# A nanobody interface with Cenarchaeum Cas2

## The starting complex

The starting design was a 120-residue nanobody set against a mostly helical surface of the CRISPR-associated endoribonuclease Cas2 from an unclassified Cenarchaeum.

Target sequence: MRNRYIVCYDVADPKRLHKTYKKMNGYGDPVQYSVFQCELSDMELLYMQDDLNGILNLQEDRVLIVNTGPSGNDISKHISTIGAPLKSRGDSAIII

Starting nanobody: QVQLQESGGGLVQPGGSLRLSCAASGSIFRIRGMGWYRQAPGKQREQVATILKSGGTYYADSVKGRFTISRDNAKNTVYLQMNSLKPEDTAVYYCNAGVGEGPPPTGDSWGQGTQVTVSS

Residues are numbered sequentially along each chain, not by an antibody scheme. All structures were computed, and every statement about binding is a prediction from a modelled interface rather than a measurement.

In the nanobody's CDR2, Leu52 rested on target Leu46, Tyr47 and Asp50, Ser54 hydrogen-bonded to Asp50, and Tyr58 lay against Leu46. Binder Gln47 and Thr50 touched target Met43. Arg32 of CDR1 lay on target Tyr47 and formed a salt bridge with Asp51. In CDR3, Pro103, Pro104 and Pro105 together covered target Lys23, Gly26, Tyr27, Glu44 and Tyr47.

Each variant was compared with the parent sequence, the best design up to that point, and its mutations were kept only where stated.

## CDR2 and its neighbouring loops

With S54Y, the binder was predicted to bind more avidly. The serine's hydrogen bond to target Asp50 gave way to a backbone hydrogen bond, and the tyrosine lay against target Asp50 and Gly54. The backbone of binder Lys53 also engaged Asp50. A flat ring may suit the exposed patch that a glycine leaves on a helix. This variant became the parent sequence.

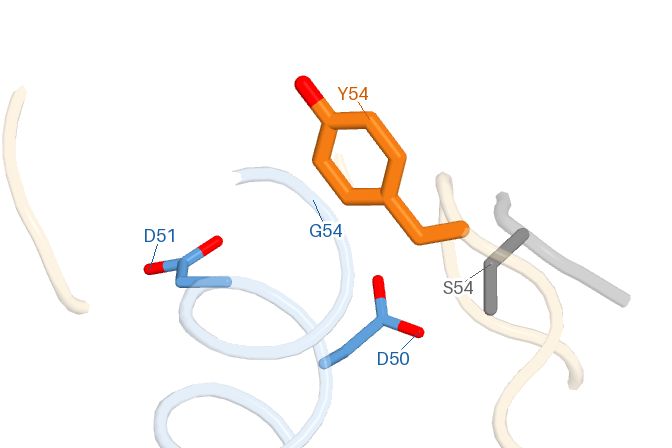
S54Y beside target Asp50, Asp51 and Gly54, with the old side chain gray, the new one orange and target residues blue. These views use one predicted model apiece and draw its polar contacts as dashes; only those that persist from model to model count as bonds in the text.

The L52D/P103D/P105I variant was expected to bind far less avidly than the parent sequence. It could not be placed reliably on the target. Aspartates replaced nonpolar contacts near target Asp50 and Tyr27, so charge repulsion was plausible, but no single mutation could be blamed.

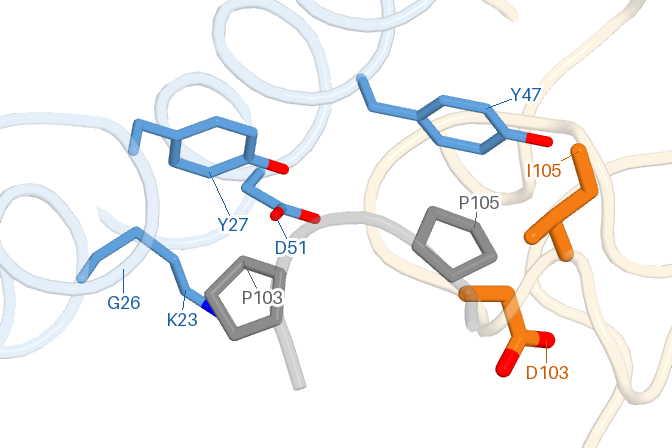
P103D and P105I laid onto the parent's pose, near target Lys23, Tyr27 and Tyr47.

Relative to the parent sequence, L52R sharply lowered predicted affinity. No dependable binding mode emerged. The leucine had fitted among target Leu46, Tyr47 and Asp50, and a long, charged side chain probably suited this largely nonpolar niche poorly, despite the nearby aspartate.

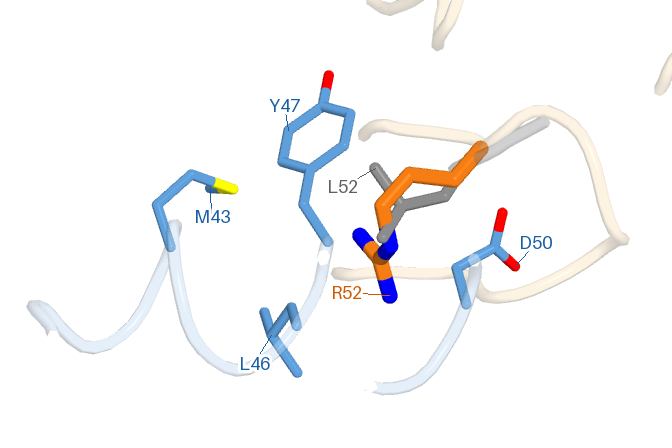
L52R among target Met43, Leu46, Tyr47 and Asp50.

The modelled effect of L52I was a decline in target engagement. Isoleucine kept the contact with target Leu46 but not those with Tyr47 and Asp50. The bond from binder Lys53 to Asp50 also disappeared, as did the contact of binder Pro103 with target Gly26. Because isoleucine branches closer to the backbone, shape appeared to matter here as well as hydrophobicity.

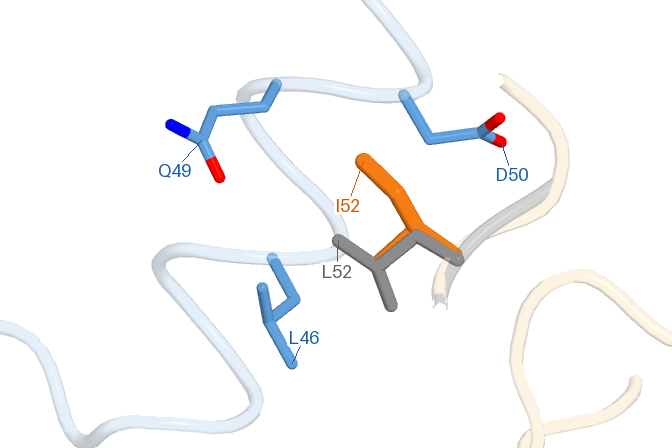
L52I near target Leu46, Gln49 and Asp50, with the parent laid onto the variant's pose.

With G33L/P103L/P105M, predicted binding was much weaker. The model settled on no clear pose. Binder Gly33 of CDR1 had only grazed target Tyr47, while the prolines had met Tyr27 and Tyr47. Added bulk or a looser CDR3 could have been responsible.

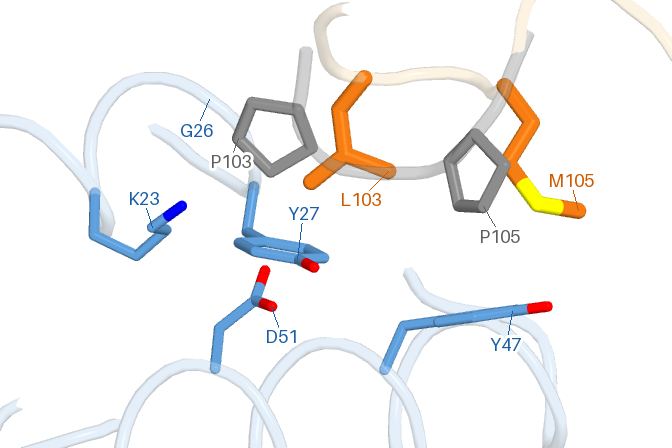
P103L and P105M laid onto the parent's pose, near target Gly26, Tyr27 and Tyr47.

The G33Y/L52R/Y54W variant was likely to bind far less avidly. Its placement was uncertain. It included L52R, which had unsettled the complex alone, so little could be learned about the new aromatic residues near target Tyr47 and Gly54.

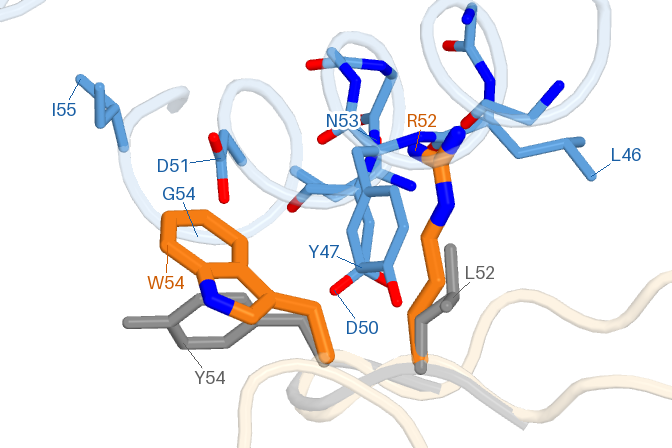
Y54W and L52R laid onto the parent's pose, along the target helix bearing Leu46, Tyr47, Asp50 and Gly54.

K53R left predicted affinity at about the parent's level. Both residues bonded to target Asp50 through the backbone, which probably made the choice of basic side chain unimportant. Lysine was retained.

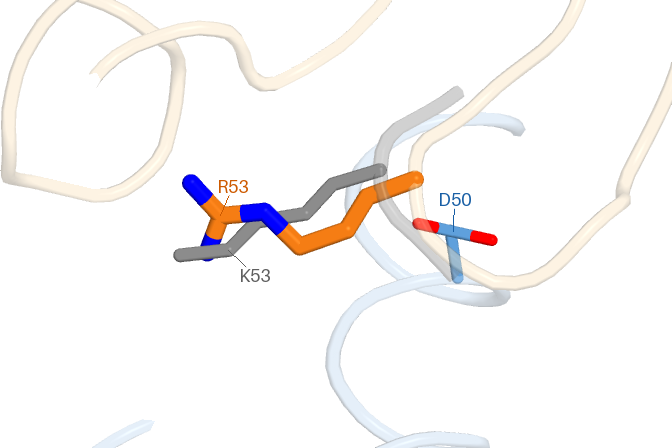
K53R beside target Asp50.

The computed effect of Y54K was a large drop in engagement. The tyrosine had covered target Asp50 and Gly54, whereas the lysine variant had no well-defined pose. Nearby acidic residues evidently did not ensure that a positive charge would fit. Loss of the ring was an incomplete explanation, since serine had been tolerated here.

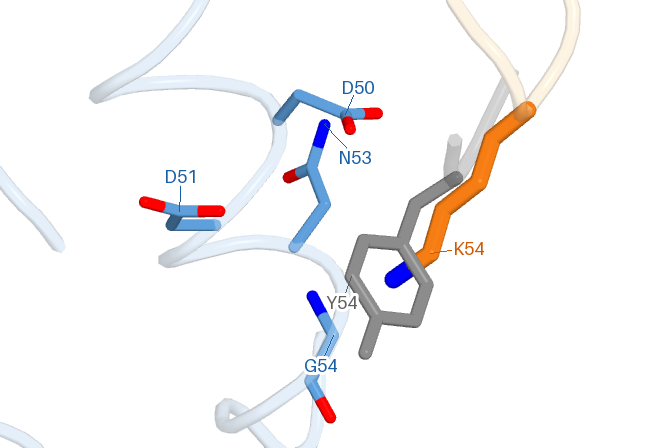
Y54K near target Asp50, Asp51, Asn53 and Gly54.

## Around target Met43 and Tyr47

With G98Y in CDR3, the binder was expected to bind less avidly. The new ring lay against target Tyr47, which the glycine had hardly reached, but binder Arg32 lost its own contact with that residue. The bulky ring may simply have displaced a useful partner.

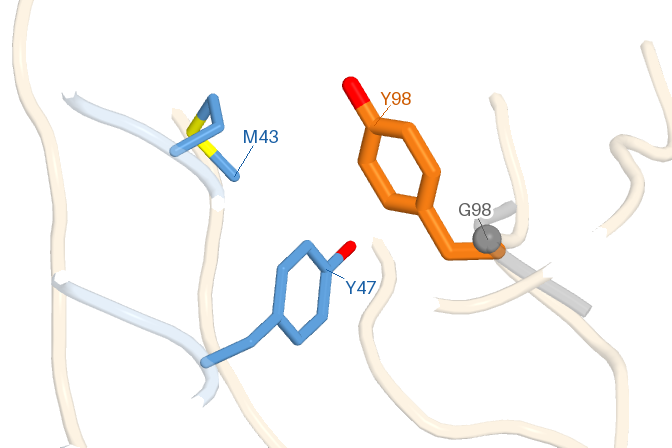
G98Y near target Met43 and Tyr47.

The L52I/Y54I/G55L variant was predicted to bind much more weakly than the parent sequence. No trustworthy complex was obtained. All of these binder positions had touched target Asp50, Gly55 through its backbone. Replacing the glycine may have strained the CDR2 turn, compounding the cost already seen for L52I.

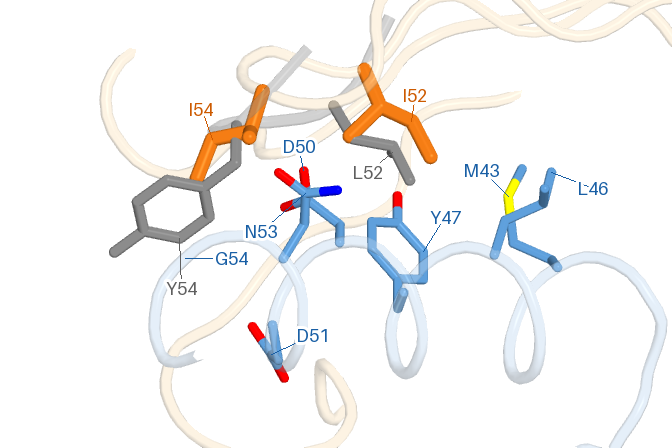
L52I and Y54I near target Leu46, Tyr47, Asp50 and Gly54.

T50V kept predicted affinity roughly at baseline. Valine, similar in shape to threonine, touched target Met43 as before, suggesting that the hydroxyl contributed little. The parent sequence was unchanged.

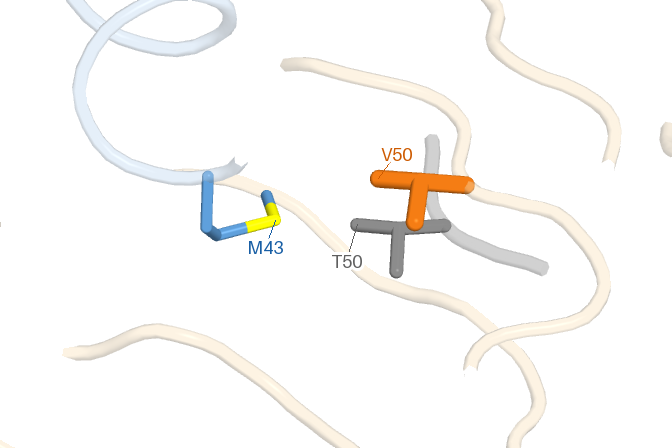
T50V against target Met43.

The modelled effect of L52T/Y54L/Y58P was greatly reduced engagement. The binder's position could not be established. These mutations shrank side chains that had covered target Leu46, Tyr47, Asp50 and Gly54, and proline may also have distorted the backbone. Their effects could not be separated.

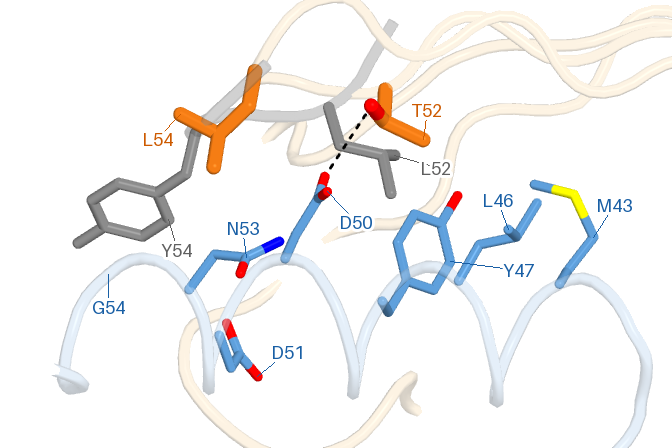
L52T and Y54L near target Leu46, Tyr47, Asp50 and Gly54.

With P105I, predicted binding was weaker. The proline had rested on target Tyr47, but isoleucine made no lasting target contact. Binder Arg32 gained a hydrogen bond to target Tyr27, apparently too little to offset the lost contact or loop rigidity.

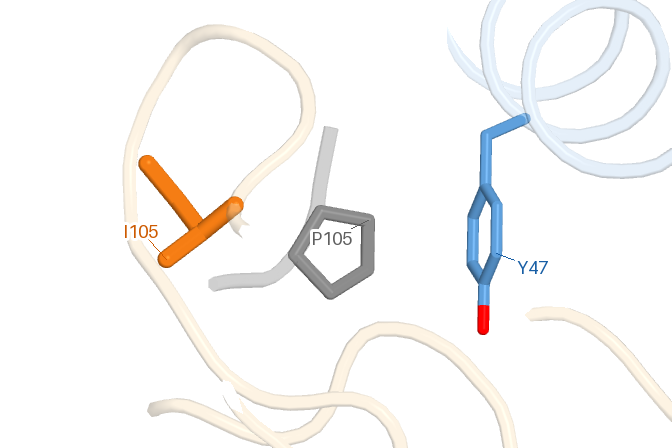
P105I near target Tyr47.

## Target Asp50 and the Tyr27 patch

The G56S variant was likely to bind far more avidly than the parent sequence. Serine preserved the glycine's backbone hydrogen bond to target Asp50, added a side-chain bond to it, and fitted against Leu46 and Asp50. A small hydroxyl donor seemed well matched to a carboxylate already held by the CDR2 backbone. The mutation was carried forward.

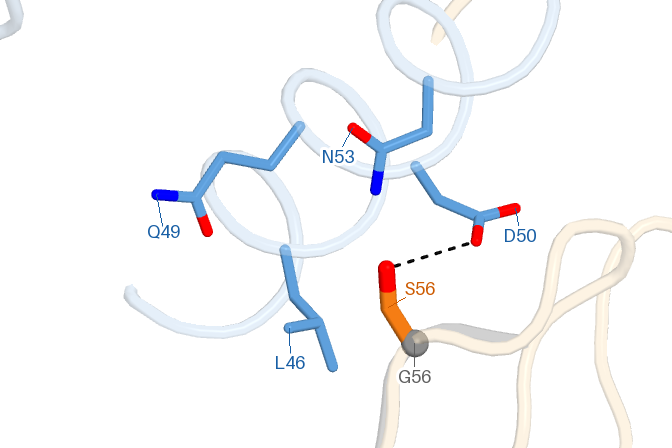
G56S near target Leu46, Gln49, Asp50 and Asn53.

Against this new baseline, G98E/P103I/P104R raised predicted affinity. Binder Glu98 lay against target Tyr47 and hydrogen-bonded to it. Ile103 touched target Tyr27 and Glu44, as Pro104 previously had, and formed a backbone-to-backbone hydrogen bond with Gly26, plausibly using the amide hydrogen that proline lacks. Arg104 had no persistent target contact.

Elsewhere, binder Tyr54 reached target Asp51 and Tyr58 met Met43, while Pro105 left Tyr47. Binder Arg32 lost both its salt bridge to Asp51 and an unfavorable approach to target Lys23. No mutation could be credited alone, and all were adopted into the parent sequence.

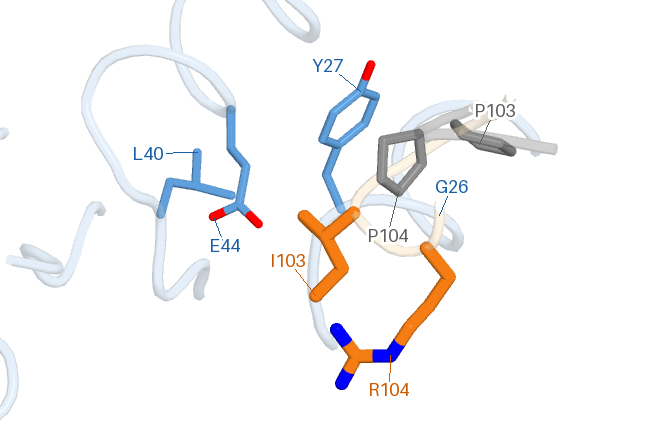
P103I and P104R near target Gly26, Tyr27, Leu40 and Glu44, with the parent laid onto the variant's pose.

The computed effect of K53Y/Y58R/E101D was a steep fall in engagement. No convincing pose was found. Binder Lys53 had bonded to target Asp50 through its backbone, and Glu101 had only brushed target Lys23. Replacing the ring against target Met43 with a charged group was one possible cause.

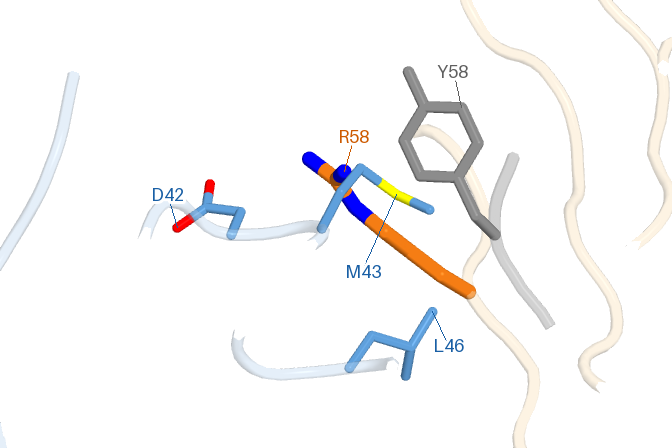
Y58R near target Asp42, Met43 and Leu46.

With S56K/Y58M/I103R, the binder was expected to bind far less avidly. Binder Lys56 reached target Gln49 and kept the backbone bond to Asp50, but the serine's side-chain bond was gone. Binder Met58 touched target Met43 and Leu46. Arg103 kept the bond to target Gly26, added others to the backbone of Tyr27 and Glu39, and reached Leu40. These wider contacts did not explain the result, although losing the serine hydroxyl may have contributed.

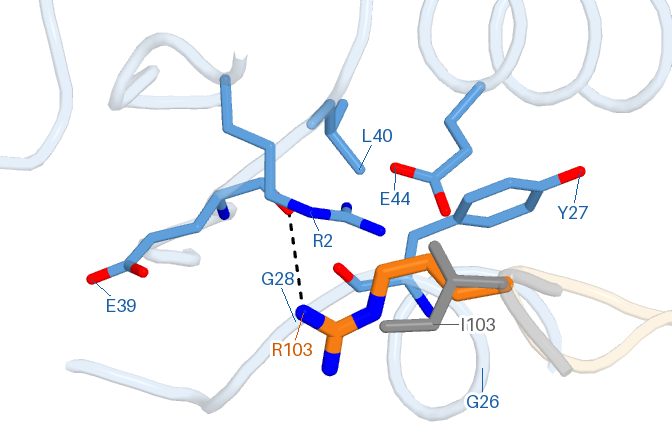
I103R among target Gly26, Tyr27, Glu39, Leu40 and Glu44.

## The whole interface

The best design carried S54Y/G56S/G98E/P103I/P104R. Its interface was modelled with confidence, and it was predicted to bind far more avidly than the starting nanobody.

Final nanobody: QVQLQESGGGLVQPGGSLRLSCAASGSIFRIRGMGWYRQAPGKQREQVATILKYGSTYYADSVKGRFTISRDNAKNTVYLQMNSLKPEDTAVYYCNAEVGEGIRPTGDSWGQGTQVTVSS

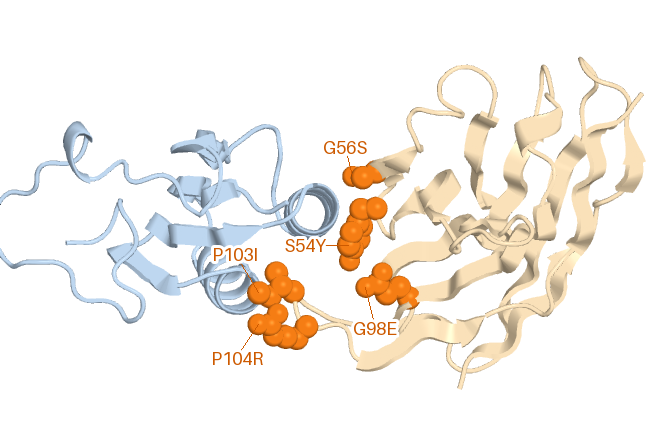
The final complex, with the target pale blue, the binder pale orange and side chains that differ from the start as orange spheres.

The predictions favored a CDR2 wrapped around target Asp50, with backbone hydrogen bonds from binder residues 53 to 56. They favored leucine at binder position 52 against target Leu46 and Tyr47, tyrosine at 54 over the target helix, and a small hydroxyl donor at 56. Binder Arg32 remained on target Tyr47, and Tyr58 on Met43. In CDR3, the preferred combination had a hydrogen-bond acceptor at 98 for target Tyr47 and a nonpolar residue at 103, lying on Tyr27 with its backbone free to bond to Gly26.

Conservative swaps at binder positions 50 and 53 made little predicted difference. The predictions disfavored arginine or isoleucine at 52, lysine at 54, tyrosine at 98 and, in the original CDR3, isoleucine at 105. Near the target's acidic residues, they favored well-placed hydrogen bonds and close fit over added positive charge.